Biochemist: The target is a bacterial biphenyl 2,3-dioxygenase, with the sequence: MERFVRVARTTDLMPGQKMRVEYDGTPVGLFNIDGEYYAISDMCTHDGGPLVEGELQDDVIICPRHGARFDVRTGQVRSLPAYRPVPTYQVKVEDGDILIAPREED

The starting nanobody, numbered sequentially rather than by an antibody scheme, is: QLQLVESGGGLVQAGGSLRLSCTASGSTYNMGWFRQGPGKEREFVAYILGSNGSKYYADSVKGRFTISRDNAKNTLYLQMNSLKSEDTAVYYCAASETTDNGFRVWGKGTRVTVSS

Modelled complex:
């Protein structure tokens, strides 16, 4: 079972906001969508570049370079030119701390 | 390094008003106000989203507090009306520097005391 790591406090990230955090040096995008927290890899699967700095429209993050769109809750592709989903992280909140862990695929 | 300096706190009677200011030393994206009352955890008061300028308020202050921002002066305001003893707290200004670094920059706070 992968270890949960504290990456932010709930006061750091209000609804409609996003932020870059890390899990063991791996960049991760953390999102607050209507009071719920979601985390996805900060890597656009189209070109490998940073994703979280793009525009957030409701629950869709838009890659700033070529406009690939991803669902922030599920990592699923919402538009070309991307073809593959972005990996997601488990998220939980404990005593005002936001914690993430990779999803187990093994 | 972005710095935030709050001012305008003080002692005021219940029912009164105060206006808090927060001056930023550089560019900001999201900005907001939080507060911490005696023996309580820090809580959200109001914020403005940098992306579209939308304003949000905690339920406990809706209709009494107004958040606003003057970009020319690089200053965030909180107009507090109809103050109650429950509003007694240290009020903190918070900001993000970019679209994606959350509320990572905080001021030292300004104290508001509401007496009956």

Structural biologist: All the complexes are computed models, so every binding outcome is a prediction rather than a measurement.

Biochemist: The first variant is N101T. The binder's Asn101 only grazes the target's Lys18 and Met19. What does threonine do there?

Structural biologist: Predicted affinity falls, and the starting design remains the parent, the one we build on. The variant has no reliable modeled position on the target, so contacts can't explain the loss. Threonine branches close to the backbone, which may not suit this loop.

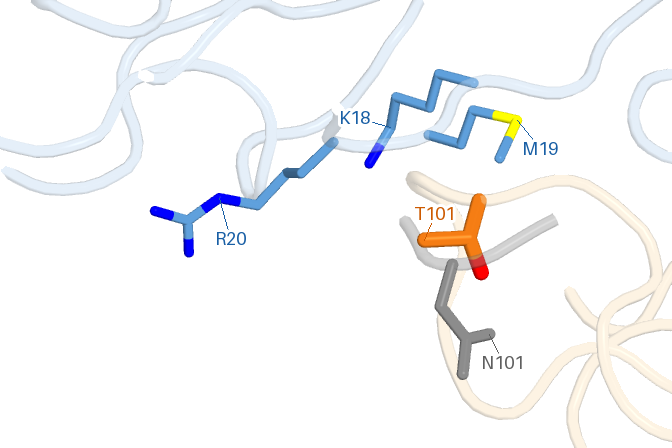
N101T overlaid on the parent's pose, with the old side chain gray, the new one orange, and target Lys18, Met19 and Arg20 blue. Here and below, any dashes link polar atoms that lie close in one sampled model; some don't hold up in repeat predictions, and the text doesn't count them.

Biochemist: What about G102R? The binder's Gly102 lightly brushes target Asp12, Lys18 and Met19.

Structural biologist: That variant is less likely to bind, by the model, and no convincing complex emerges. Glycine takes little room and allows unusual backbone angles, so arginine may be too bulky or may bend the loop differently.

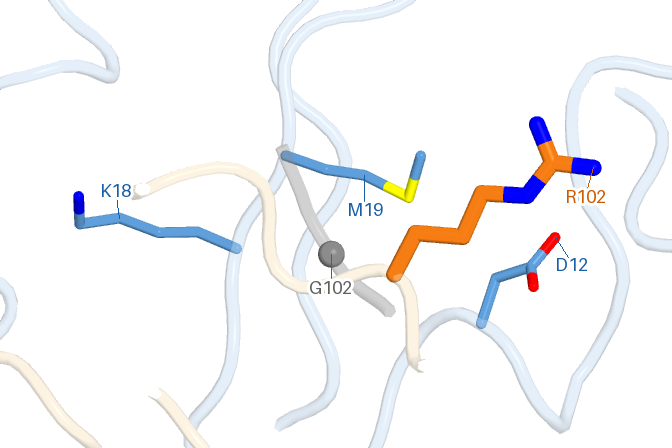
G102R beside target Asp12, Lys18 and Met19.

Biochemist: The binder's Asp100 makes a backbone-to-backbone hydrogen bond with target Arg20 and lies near target Glu53, also negatively charged. How does D100Y fare?

Structural biologist: It is predicted to bind much more tightly and becomes the parent. Tyr100 keeps the backbone bond and rests against the target's Arg20, Val52 and Glu53. The replacement probably both relieves charge repulsion and lays a broad ring over the valine and the carbon stems of its charged neighbors.

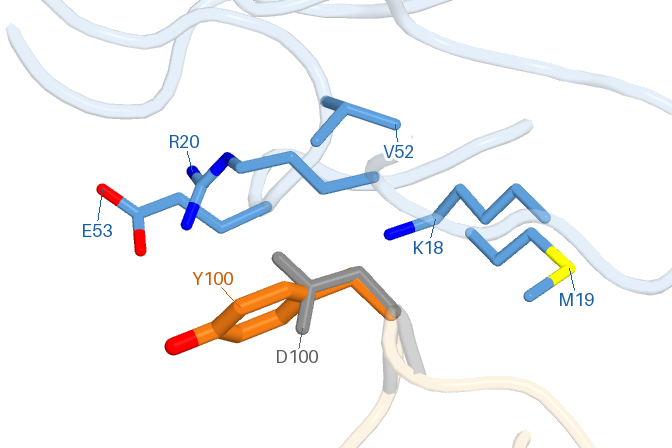
D100Y among target Lys18, Met19, Arg20, Val52 and Glu53.

Biochemist: Then Y100R exchanges that ring, on target Arg20, Val52 and Glu53, for a positive charge. What happens?

Structural biologist: Predicted affinity falls steeply, and the binder can't be placed with confidence. Arginine might seem a partner for Glu53, but the target's Lys18 and Arg20 are also nearby and could repel it. Losing the ring's packing may matter too.

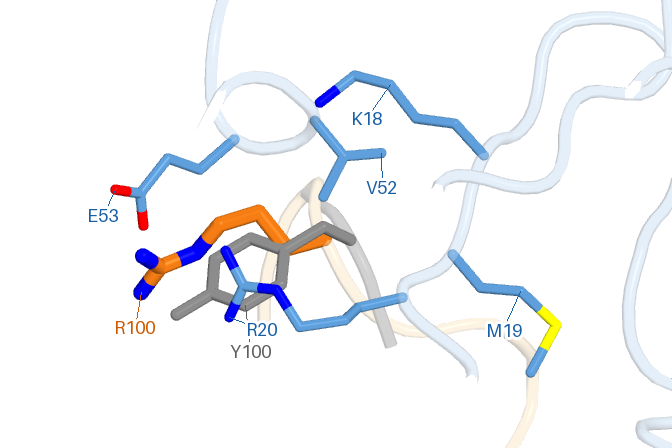
Y100R overlaid on the parent's pose, near target Lys18, Arg20, Val52 and Glu53.

Biochemist: And G102R with Tyr100 in place? The glycine still just skims target Asp12, Lys18 and Met19.

Structural biologist: It is expected to reduce affinity greatly, again without a trustworthy bound arrangement. Better packing at position 100 apparently can't compensate for arginine here.

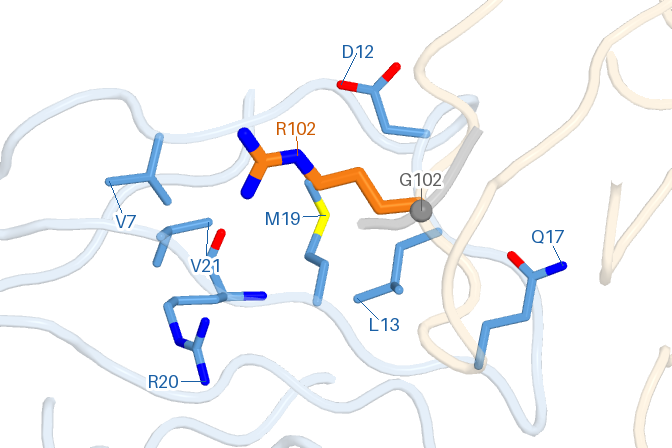
G102R overlaid on the Tyr100 parent's pose, with target residues including Asp12, Gln17, Met19 and Arg20.

Biochemist: N101S revisits the asparagine at the fringe of target Lys18 and Met19. How does serine compare?

Structural biologist: Predicted affinity rises, so Ser101 joins Tyr100 in the parent. Serine touches the same two residues just as lightly. Elsewhere, binder Glu41 loses a salt bridge with target Arg9, and binder Thr99 loses a backbone hydrogen bond to target Lys18. The contacts don't explain the gain, though a smaller side chain may fit the loop more easily.

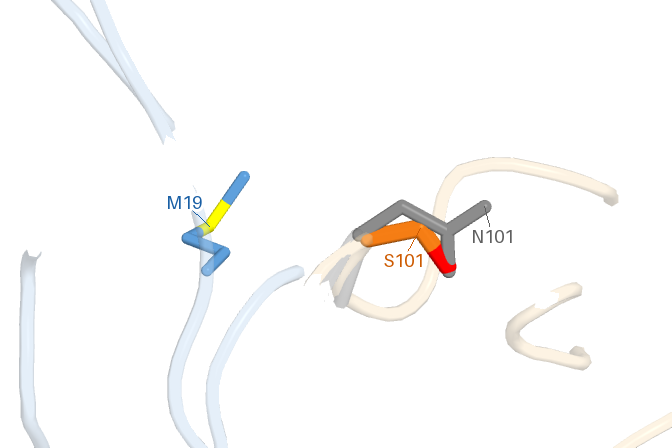
N101S next to target Met19.

Biochemist: The binder's Phe103 lies against target Asp12, Met14 and Gln17, and its backbone hydrogen-bonds to that of Asp12. What does F103Y do?

Structural biologist: It is predicted to impair binding. Tyrosine keeps those contacts and adds a hydrogen bond to Gln17, which binder Leu49 now touches too. However, binder Arg104 loses its bond to the backbone of target Arg20. The new hydrogen bond may not repay that loss or the cost of stripping water from the hydroxyl.

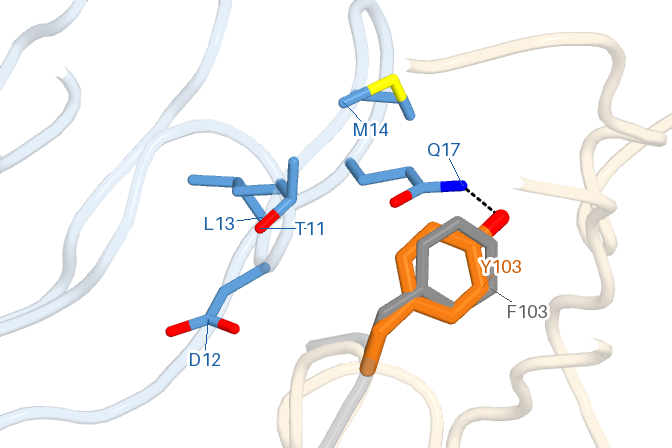
F103Y with target Thr11, Asp12, Leu13, Met14 and Gln17.

Biochemist: In this parent, Tyr100 covers target Val52 and Glu53 and has its backbone bond to Arg20. What about Y100N?

Structural biologist: The variant is predicted to bind more weakly. Asn100 retains the backbone bond and contacts target Met19 and Val52, but no longer Glu53. A small polar amide probably buries less nonpolar surface than the ring. Binder Thr99 also regains its backbone bond to target Lys18, while binder Arg104 loses its bond to Arg20.

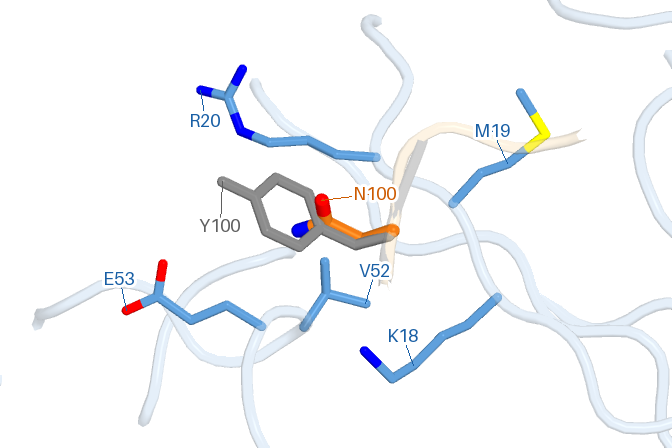
Y100N amid target Lys18, Met19, Arg20, Val52 and Glu53.

Biochemist: In the nanobody's framework, Tyr47 sits against target Met14 and Pro15 and hydrogen-bonds to the Pro15 backbone. How does Y47P come out?

Structural biologist: By the model, it is far less likely to bind, and no dependable complex forms. Proline lacks tyrosine's reach and can't donate a hydrogen bond. It may also distort the framework strand.

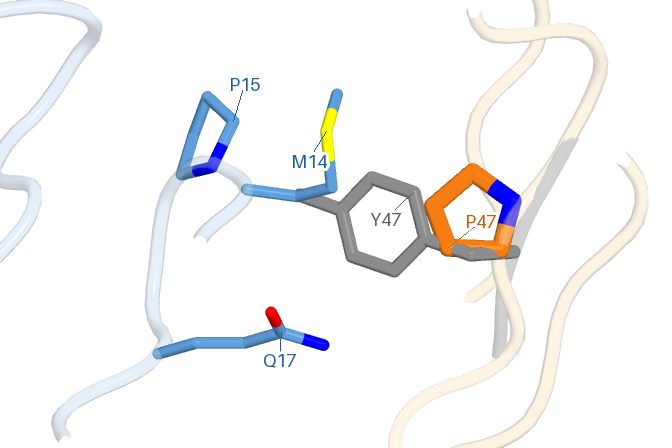
Y47P overlaid on the parent's pose, by target Met14, Pro15 and Gln17.

Biochemist: Y100I puts a branched aliphatic side chain where the ring meets target Val52 and Glu53. What follows?

Structural biologist: Predicted affinity is about the same, so the parent keeps tyrosine. Ile100 holds the backbone bond and nestles against target Met19, Arg20, Val52 and Glu53. Binder Arg104 trades its bond to Arg20 for one to the target's Val7 backbone and a salt bridge with Asp12, while binder Thr99 loses its bond to target Lys18. Those shifts blur the comparison, but it suggests that hydrophobic bulk matters more than aromaticity.

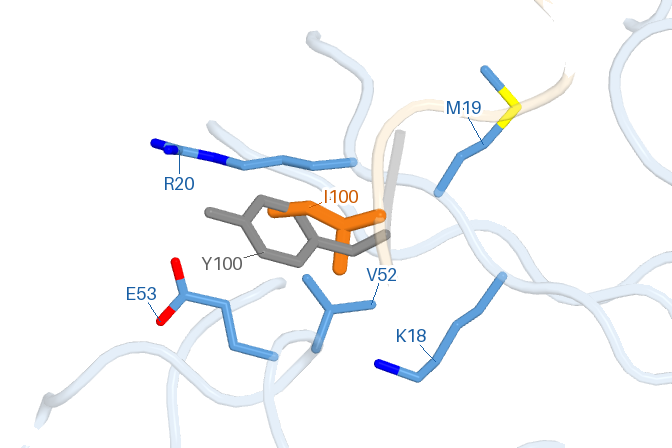
Y100I with target Lys18, Met19, Arg20, Val52 and Glu53.

Biochemist: The parent's Thr99 hydrogen-bonds to target Lys18. What is the effect of T99S?

Structural biologist: It is expected to enhance affinity, and Ser99 is carried forward with Tyr100 and Ser101. Serine makes the same bond, so the contacts offer no clear reason. Perhaps the hydroxyl does the useful work and threonine's methyl constrains the loop.

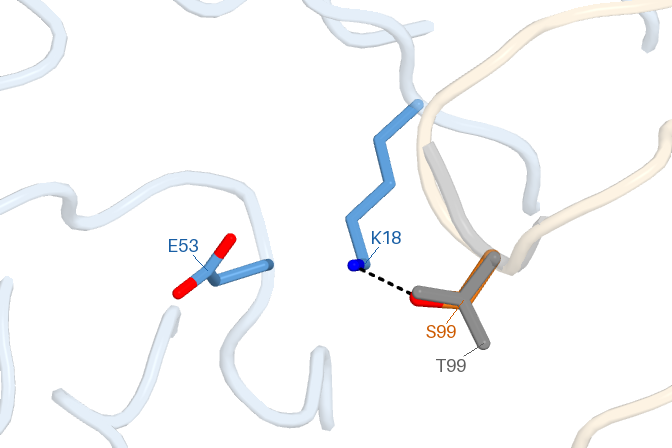
T99S near target Lys18 and Glu53.

Biochemist: And R104W? The binder's Arg104 donates a hydrogen bond to the backbone of target Arg20.

Structural biologist: Predicted affinity falls sharply, and the binder's placement becomes uncertain. A rigid indole probably can't reach that backbone as the long, flexible arginine does, and it also gives up the positive charge.

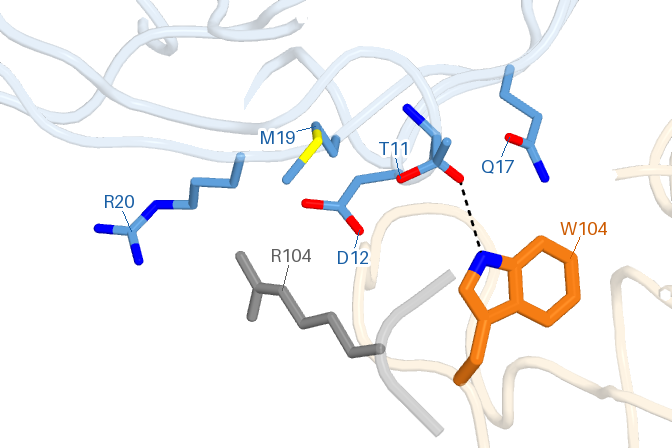
R104W with target Thr11, Asp12, Gln17, Met19 and Arg20.

Biochemist: Y100E replaces the ring that now lies across target Arg20, Val52 and Glu53. How does glutamate do?

Structural biologist: It is predicted to bind far more weakly. Glu100 preserves the backbone bond and still contacts Val52 and Glu53, but it brings a negative charge close to Glu53. That likely restores the repulsion suspected with Asp100.

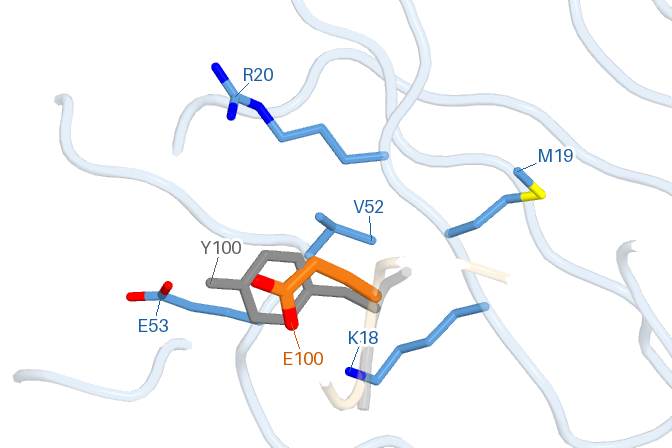
Y100E beside target Lys18, Met19, Arg20, Val52 and Glu53.

Biochemist: What does S99G do, given the serine's hydrogen bond to target Lys18?

Structural biologist: It is predicted to impair binding severely, leaving no well-defined complex. Glycine removes the hydroxyl that serine and threonine share, and it may also make the loop too flexible.

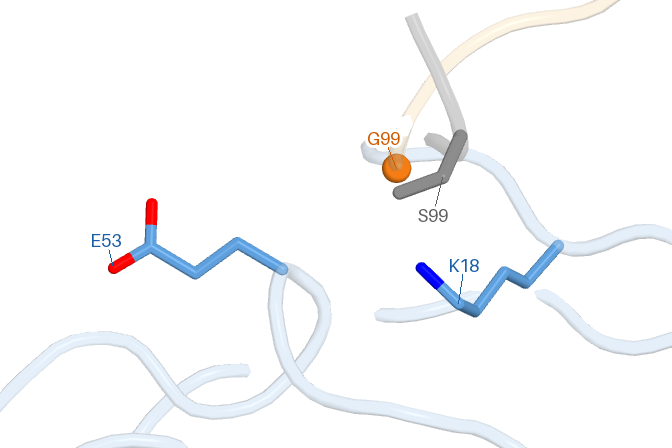
S99G near target Lys18 and Glu53.

Biochemist: Y47H changes the framework ring that contacts target Met14 and Pro15 and bonds to the Pro15 backbone. What is predicted?

Structural biologist: Expected affinity hardly changes, and Tyr47 stays. Histidine keeps the Met14 contact and the hydrogen bond, exchanging packing against Pro15 for packing and a hydrogen bond with target Gln17. Binder Ser99 adds a backbone bond to target Lys18. Unlike proline, both rings can donate a hydrogen bond, which may be why either serves.

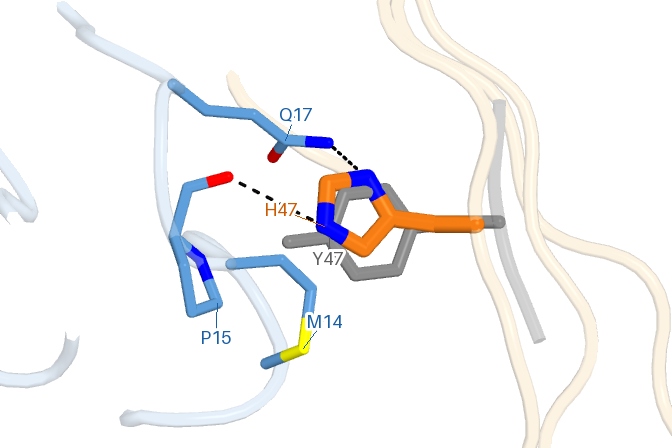
Y47H by target Met14, Pro15 and Gln17.

Biochemist: G102A adds a methyl where the glycine grazes target Asp12, Lys18 and Met19. What comes of it?

Structural biologist: There is a large fall in predicted affinity. Ala102 presses against Asp12 and Met19, and binder Ser99 gains a backbone bond to Lys18, but binder Phe103 loses its packing against Asp12. Taken with the arginine variants, this suggests that the loop needs glycine's small size or backbone freedom to seat its neighbors.

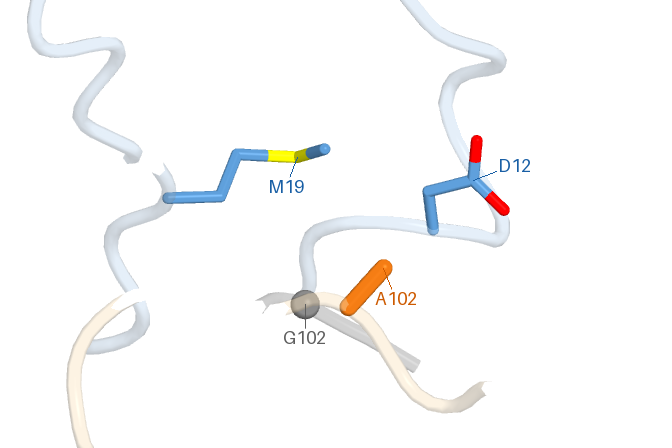
G102A with target Asp12 and Met19.

Biochemist: The binder's Ser101 makes only glancing contact with target Lys18 and Met19. How about S101E?

Structural biologist: That is expected to reduce affinity substantially. Glutamate's contact is just as slight, with no salt bridge to Lys18, although binder Ser99 gains a backbone bond to that lysine. The contacts leave the loss unexplained. A longer, charged side chain may simply be hard to accommodate here.

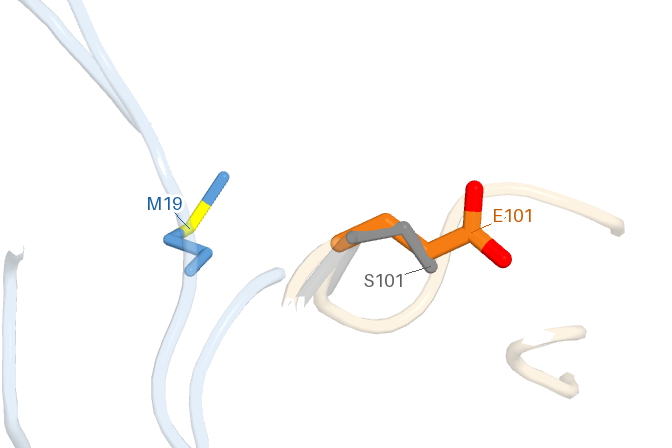
S101E next to target Met19.

Biochemist: Which design comes out best overall?

Structural biologist: It is T99S/D100Y/N101S, which has a confidently modeled interface and is predicted to bind much more tightly than the start. Its sequence is: QLQLVESGGGLVQAGGSLRLSCTASGSTYNMGWFRQGPGKEREFVAYILGSNGSKYYADSVKGRFTISRDNAKNTLYLQMNSLKSEDTAVYYCAASETSYSGFRVWGKGTRVTVSS

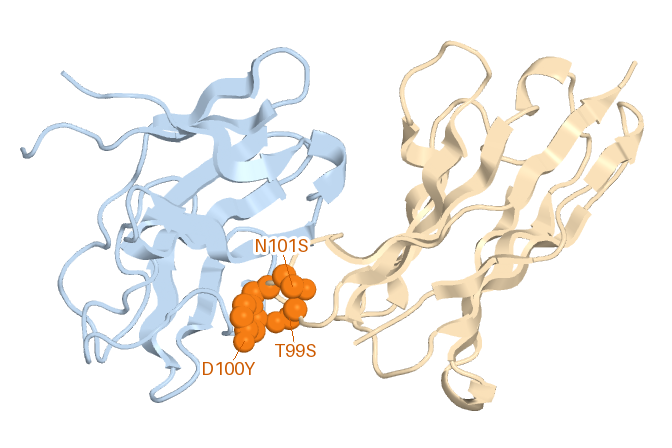
The whole final complex, with the target pale blue, the binder pale orange and the T99S/D100Y/N101S side chains as orange spheres.

Biochemist: So what does this target want from a binder?

Structural biologist: The predictions favor aromatic cover around the target's Met14, supplied by binder Phe34, Phe44, Tyr47 and Phe103. Position 47 suits a ring that can hydrogen-bond to the target's Pro15 backbone, either tyrosine or histidine, while 103 prefers phenylalanine to tyrosine. Binder Asn30 and Leu49 touch target Gln17 and Gly16, respectively, though no variant tests them, or Phe34 and Phe44.

Along the target's strand from Lys18 to Arg20, the models favor serine at binder position 99 to bond with Lys18, serine at 101, glycine at 102, and arginine at 104 to reach the Arg20 backbone. Position 100 does best with a large, uncharged side chain, tyrosine or isoleucine, over target Val52 and Glu53. The predictions argue against either charge or a small amide at 100, threonine or glutamate at 101, added bulk at 102, glycine at 99, proline at 47 and tryptophan at 104.